Designing a minibinder against a Bacillales 7,8-dihydro-8-oxoguanine triphosphatase

The surface that the binder covers on this Bacillales 7,8-dihydro-8-oxoguanine triphosphatase is built from strands, loops and a stretch of helix. The binder is a 79-residue chain with two helices.

Target sequence: MSKVTLTNMCMIYDKEANKVLVQERVKSWKGISFPGGHVEDGESLIDSAIREVREETGLTISSLESCGIIYWYNDETGEKFFVFNYRTDIFSGELLDKTEEGRVFWIDKDDLKKLPLSEGMRERLPMFFEKAYSEGFGIWNKDNVGQLIWL

Starting binder: EEEIREEIEAVYKEMQELMEDYYKEMGKLEEAAASATDEEDKEKLEKLMKELREEYEEKFDELLEELERLEKELEEAEQ

The two are predicted to dock like this:
Amino acid sequence: MSKVTLTNMCMIYDKEANKVLVQERVKSWKGISFPGGHVEDGESLIDSAIREVREETGLTISSLESCGIIYWYNDETGEKFFVFNYRTDIFSGELLDKTEEGRVFWIDKDDLKKLPLSEGMRERLPMFFEKAYSEGFGIWNKDNVGQLIWL
Amino acid sequence: EEEIREEIEAVYKEMQELMEDYYKEMGKLEEAAASATDEEDKEKLEKLMKELREEYEEKFDELLEELERLEKELEEAEQ
Repeated sequence: MSKVTLTNMCMIYDKEANKVLVQERVKSWKGISFPGGHVEDGESLIDSAIREVREETGLTISSLESCGIIYWYNDETGEKFFVFNYRTDIFSGELLDKTEEGRVFWIDKDDLKKLPLSEGMRERLPMFFEKAYSEGFGIWNKDNVGQLIWL
Repeated sequence: EEEIREEIEAVYKEMQELMEDYYKEMGKLEEAAASATDEEDKEKLEKLMKELREEYEEKFDELLEELERLEKELEEAEQ
């Protein structure tokens, strides 16, 4: 039976300040990206994203809008890896100072591309900013990570 | 305003360099720790990794504080 991994990523946008909340990771998945993590057994996809944001940032979010999915298929093992993308501008609470996962901070939306973003993150930004695609599909194996096909 | 924006961009560049250096050095320590067979060596490497992470986090926090200060100065200049 092939492994299936479900994850999420959520852009939190402060419309008044024109800033987005990003996370710098210190352990795995190097680079800067939006908050997110693994879906736990028995969780809805939306509840998982809300929980991950609360755990990583301290913020409570609601009114999540789907920004499409990323679907990675391993053509050697049959493993499937999903990223469920969301965005919202409805949030409350106070940011945590830091966590073991890394520090979160607000950045000007227009300056985001100047940061050392995680691999592949730049290409995904149109999903979050413009809802440009329903799906990004890619194939990977131990030797190669393919390019996403945008759908 | 232009001078402040240039300083902000310099902070972003410093963040990039800091993060690249951290990931490079941490990767070396992680590889060494994965290859170690002696428990004393493993403990030593894990301590070095913790110290490296703490040093990195302190420097990253300083850059974030500088960024916040510069952004406030920019807002005051633009009124």

All structures and outcomes here are computed, and none is measured. Each trial edits the baseline, meaning the best design so far, and is compared with it. Edits always refer to binder residues, and target residues are marked as such. The starting design has no reliable placement on the target.

Trial 1. M19→F in helix 1 is combined with R53→L in helix 2; neither old residue has assignable contacts. Next to the baseline, the variant is predicted to bind worse. It too lacks a reliable placement, so contacts offer no explanation. Both edits are dropped.

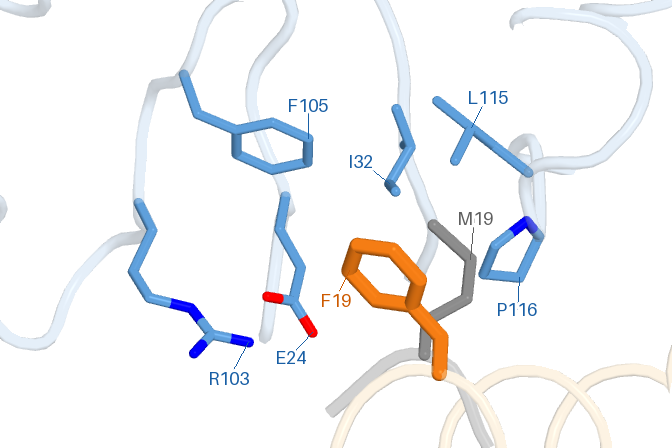
M19→F near target I32, F105 and P116, with the old binder overlaid on the new pose; close-ups show old side chains in gray, new ones in orange and target residues in blue. These views use one predicted model apiece and draw its polar contacts as dashes; the text counts only contacts that most of the models share.

Trial 2. E30→I replaces a helix 1 acid, its partners unknown, with a branched hydrocarbon. Judged against the baseline, the variant's predicted hold is looser. The binding geometry stays uncertain, as does the cause, and E30 is retained.

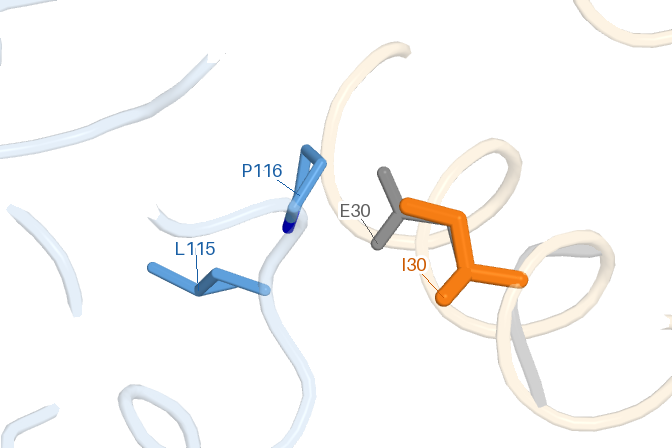
E30→I near target L115 and P116, with the old binder overlaid on the new pose.

Trial 3. L64→K puts a positive charge in place of a helix 2 leucine with no established contacts. The edit is predicted to be unfavorable for binding. No trustworthy complex emerges to show why, and L64 stays.

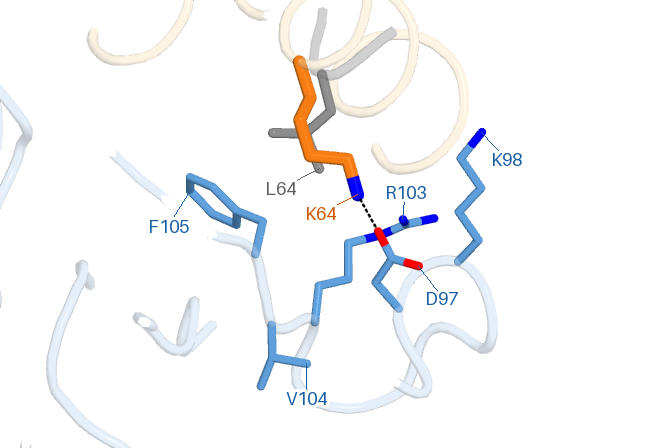
L64→K near target K98, R103 and F105.

Trial 4. Y12→F removes a hydroxyl in helix 1, and F60→L removes a ring in helix 2; neither has known partners yet. The variant is predicted to bind about as well as the baseline. It does acquire a defined position, with F12 against target I107, D111, K114 and L115, and L60 against target R103. Without a gain, the pair is set aside.

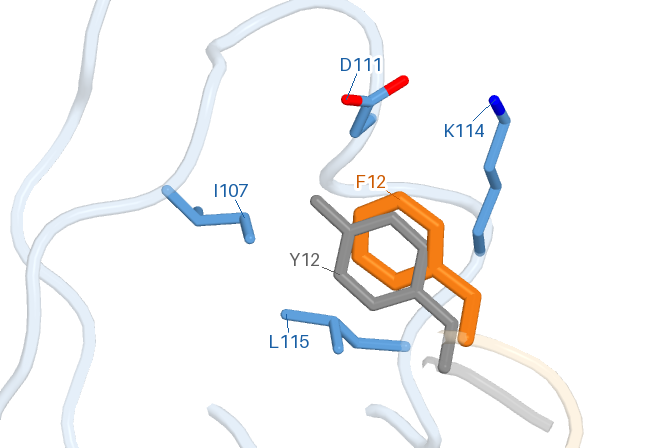
Y12→F beside target I107, D111, K114 and L115.

Trial 5. M19→T shortens a helix 1 side chain whose contacts are still undefined. The variant's modelled hold is firmer than the baseline's. The binder now docks convincingly, with T19 resting on target P116. A compact residue may let the helix approach more closely than methionine or phenylalanine does. This becomes the baseline.

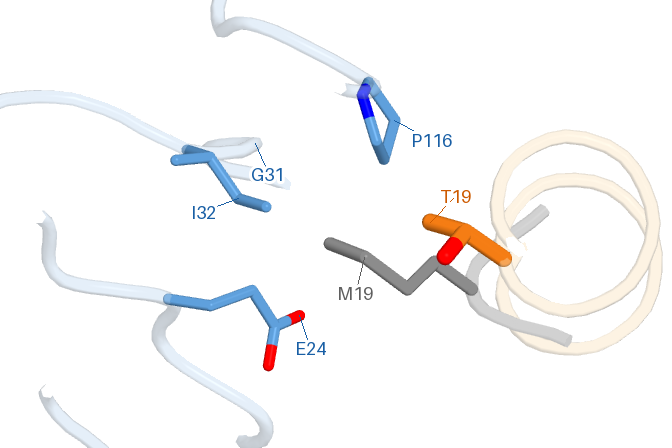
M19→T with target E24, G31, I32 and P116.

Trial 6. R53→D reverses the charge of a residue lying against target V26. The edit is predicted to be neutral. D53 finds no lasting partner, and binder E57 also leaves target V26. Binder Y23 shifts a backbone hydrogen bond from target R25 to target K30, and binder E30 forms a salt bridge with that lysine. Gains and losses seem to cancel, and the baseline stands.

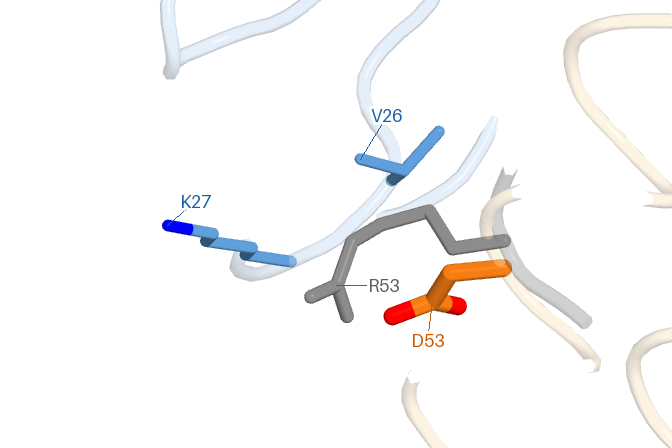
R53→D beside target V26 and K27.

Trial 7. D61→Y replaces an aspartate that forms a salt bridge with target R103. The variant is predicted to bind far worse than the baseline, and its placement becomes unreliable. The lost charge pair, the added bulk or both could be responsible. D61 stays.

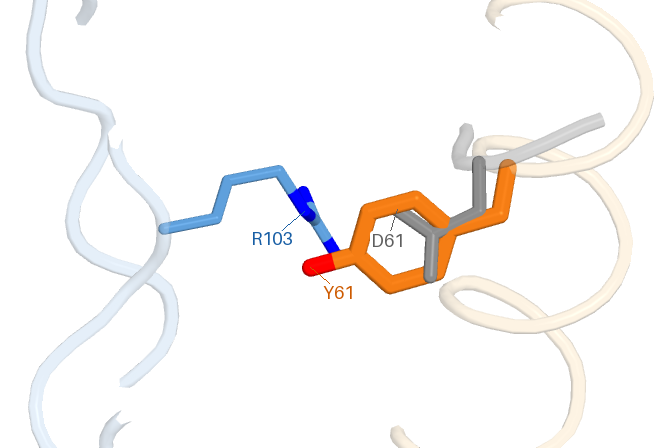
D61→Y near target R103, with the variant overlaid on the earlier pose.

Trial 8. Y22→L and E30→Y come together. Binder Y22 hydrogen-bonds to the backbone of target V26, while binder E30 only grazes target K27. The computed hold is far looser than the baseline's, with no dependable docking. Leucine cannot make that hydrogen bond, but the new tyrosine could equally be at fault. Neither edit is kept.

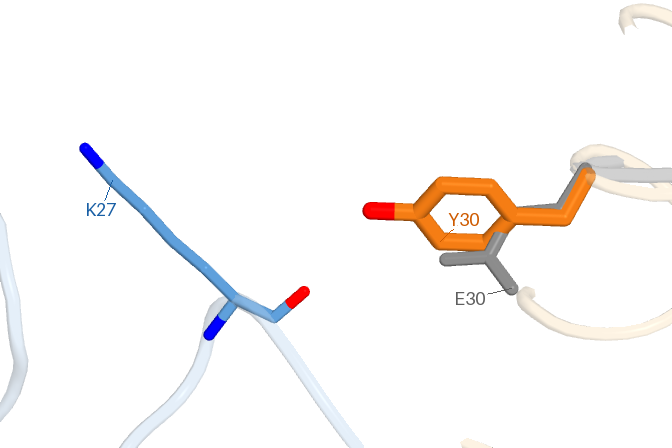
E30→Y near target K27, with the variant overlaid on the earlier pose.

Trial 9. Y22→A cuts the same tyrosine, bonded to the backbone of target V26, down to a methyl group. The edit is predicted to be neutral. The binder sits differently, with A22 against target P116. The tyrosine's bond thus appears dispensable when another arrangement is available. The baseline is unchanged.

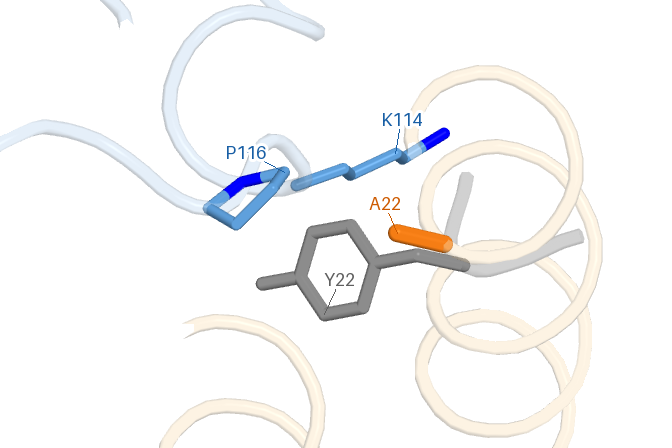
Y22→A near target K114 and P116, with the old binder overlaid on the new pose.

Trial 10. Y23→N is paired with R53→D. Binder Y23 hydrogen-bonds to target E24 and the backbone of target R25, and binder R53 touches target V26. Next to the baseline, the variant is predicted to bind better. The binder shifts: N23 lies against target W29 and hydrogen-bonds to the backbone of target K30, whose side chain forms a salt bridge with D53. Binder T19 and Y22 also meet that lysine, and binder M15 reaches target P116, although some contacts with target E24 and V26 are lost. Since R53→D alone was neutral, the shorter N23 seems necessary for the gain, perhaps by letting the aspartate find its partner. Both edits carry forward.

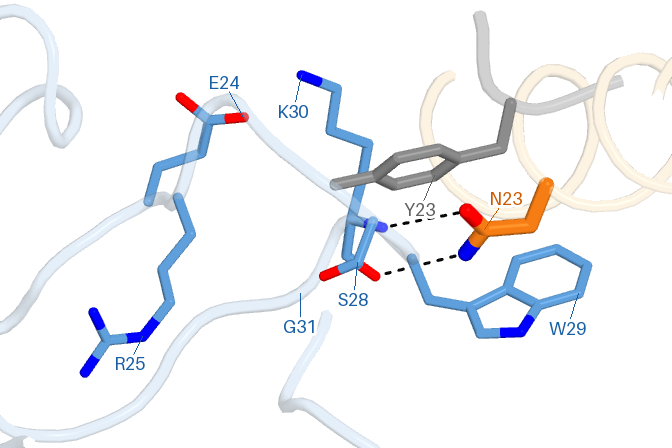
Y23→N with target E24, R25, S28, W29, K30 and G31.

Trial 11. Y12→E replaces a ring that contacts target I107, D111, K114 and L115 and hydrogen-bonds to D111. The predicted hold is far looser than the baseline's, and the binder loses its defined position. Glutamate probably covers the nonpolar residues poorly while bringing a negative charge close to target D111. The edit is discarded.

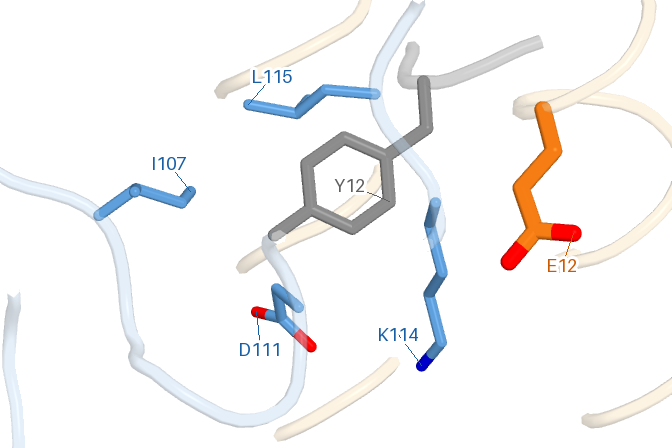
Y12→E with target I107, D111, K114 and L115.

Trial 12. M26→Y alters a helix 1 residue with no consistent target contact. The edit is predicted to be favorable. Y26 lies against target S28 and W29 and hydrogen-bonds to S28. Its broad ring and polar tip apparently extend the interface along this loop, and it joins the baseline.

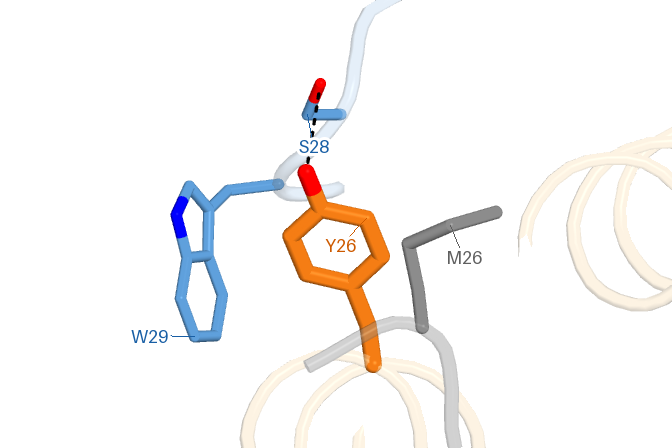
M26→Y beside target S28 and W29.

Trial 13. E30→D shortens an acid that just brushes target W29. The variant is predicted to bind about as well as the baseline. D30 has no regular partner, and binder Q16 loses its packing against target K114. Position 30 seems too peripheral for the shortening to matter, and E30 remains.

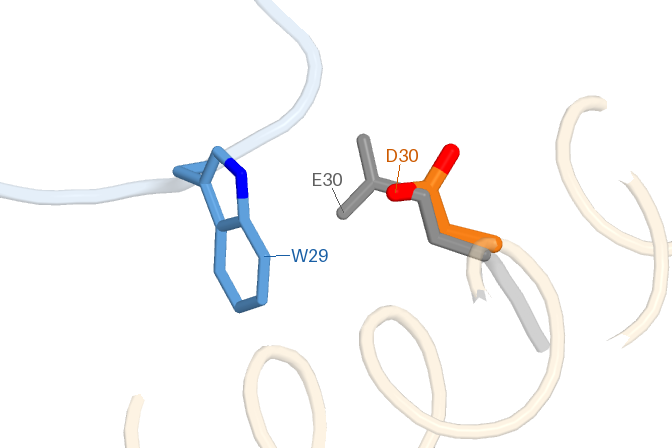
E30→D near target W29.

Trial 14. Q16→R changes a residue that touches target K114 and P116 and hydrogen-bonds to the K114 backbone. Judged against the baseline, the modelled hold is firmer. R16 preserves those interactions and also reaches target L115. The longer side chain plausibly covers more surface while still donating a hydrogen bond. It is adopted.

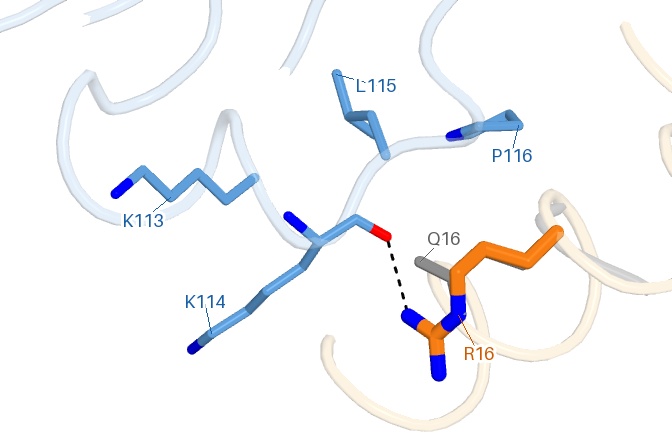
Q16→R with target K113, K114, L115 and P116.

Trial 15. Y12→F is combined with Y22→A. Binder Y12 touches target I107, D111, K114 and L115, hydrogen-bonding to D111; binder Y22 now touches target K30 and bonds to the backbone of target S28. The pair is predicted to be favorable. F12 and A22 keep the packing partners without the hydrogen bonds. On helix 2, Y56 and E57 gain contact with target V26, and E57 trades a salt bridge with target K30 for one with target K98, moving away from the like-charged target E24. This adjustment may explain the gain, though neither edit can be credited alone. Both are kept.

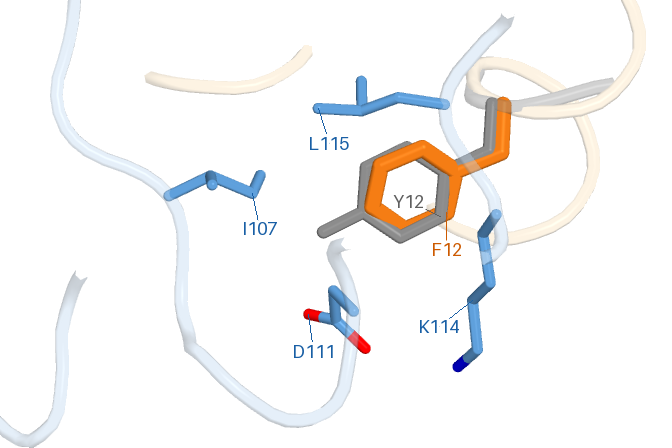
Y12→F with target I107, D111, K114 and L115.

Trial 16. E71→M removes a helix 2 acid that sits close to the acidic target D111. The variant is predicted to bind about as well as the baseline. M71 touches target I107 and binder E75 pairs with target K19, but binder F60 loses target F105 and P116. That loss may offset the relief of repulsion, and E71 stays.

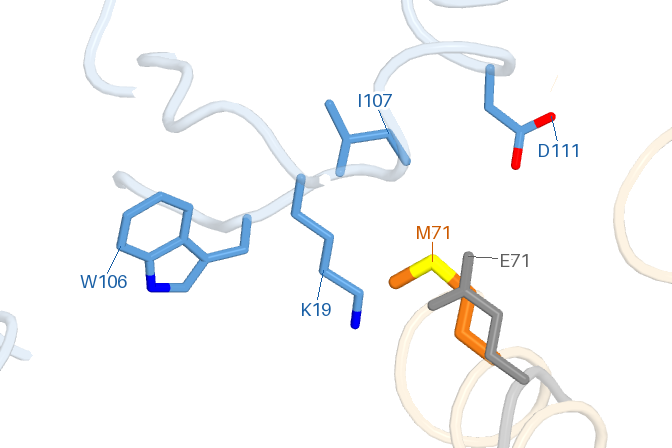
E71→M with target K19, W106, I107 and D111.

Trial 17. R16→K comes with D53→M. Binder R16 bonds to the backbone of target K114 and touches target P116; binder D53 forms a salt bridge with target K30. The computed hold is far looser than the baseline's. K16 touches target K114, L115 and P116, but lacks the hydrogen bond and approaches the positive target R122. M53 exchanges the salt bridge for contact with target V26 and K27, and binder Y26 loses its bond to target S28. Packing apparently cannot replace these polar links, though the share due to each edit is unknown. Both are dropped.

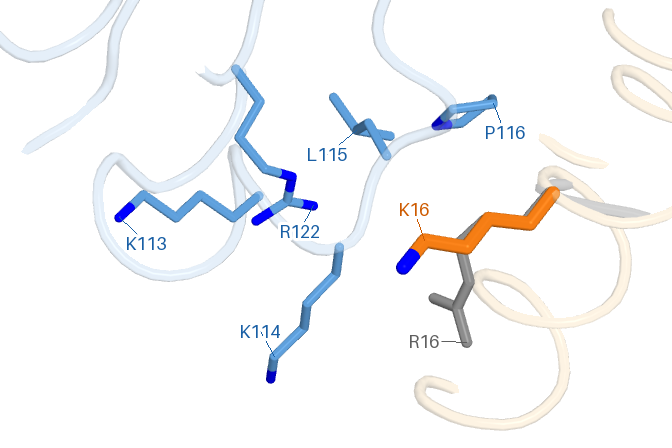
R16→K with target K113, K114, L115, P116 and R122.

Trial 18. E30→K reverses the charge of a residue in glancing contact with target W29. The edit is predicted to be neutral. The lysine touches that tryptophan just as lightly, suggesting that charge matters little here. The baseline stands.

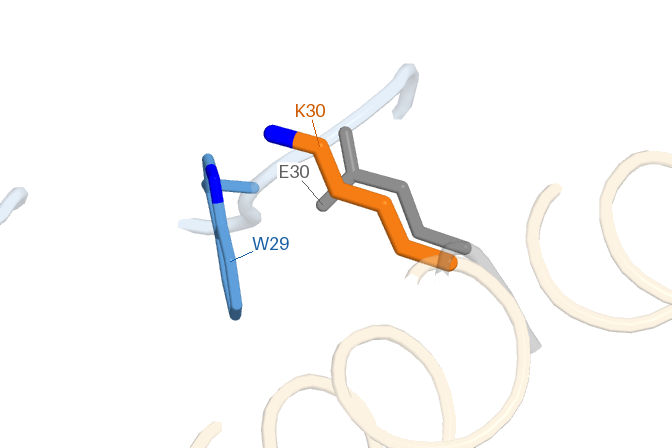
E30→K near target W29.

Trial 19. E9→D is paired with D61→A. Binder E9 lies against target K114 and forms a salt bridge with it, near target D111; binder D61 pairs with target K98, near target E24. The variant is predicted to bind about as well as the baseline. D9 keeps its salt bridge, A61 only skims target R103, and binder F60 loses target P116. Removing like-charge encounters may balance the lost attractions. Neither edit is kept.

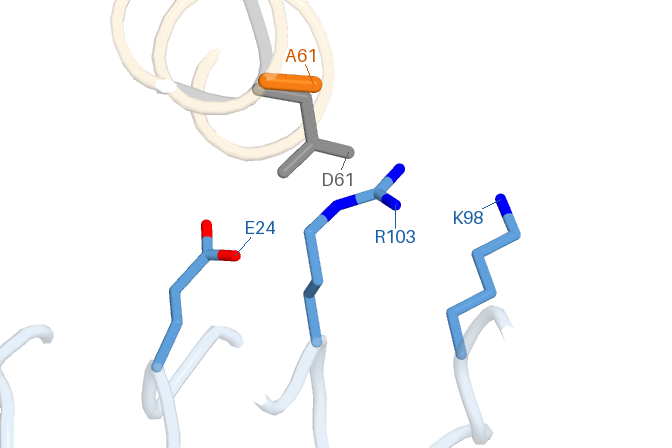
D61→A with target E24, K98 and R103.

The best design is the one from trial 15, carrying Y12→F, Q16→R, M19→T, Y22→A, Y23→N, M26→Y and R53→D. It has a confidently modelled interface and is predicted to bind far better than the start.

Final binder: EEEIREEIEAVFKEMRELTEDANKEYGKLEEAAASATDEEDKEKLEKLMKELDEEYEEKFDELLEELERLEKELEEAEQ

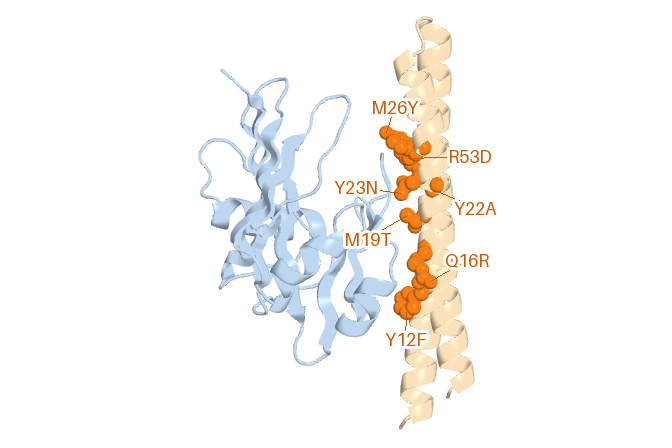
The final complex, with the target in pale blue, the binder in pale orange and side chains that differ from the start as orange spheres.

On helix 1, the predictions favor an aromatic ring at position 12 against target I107 and L115, and arginine at 16 to bond with the backbone of target K114. They favor compact threonine at 19 between target K30 and P116, and accommodate alanine at 22. Asparagine at 23 and tyrosine at 26 supply both packing and hydrogen bonds to the target's S28–K30 loop.

On helix 2, the favored design has acids at 53 and 57 facing target K30 and K98. Y56 covers target V26, while nonpolar F60 and L64 meet target F105 and its neighbors, although these roles rest mainly on modelled contacts.

The predictions argue against glutamate at 12 and against losing the polar links at 16 and 53 together. In earlier designs they also disfavor tyrosine at 61, lysine at 64 and isoleucine at 30, although position 30 later accepts either charge.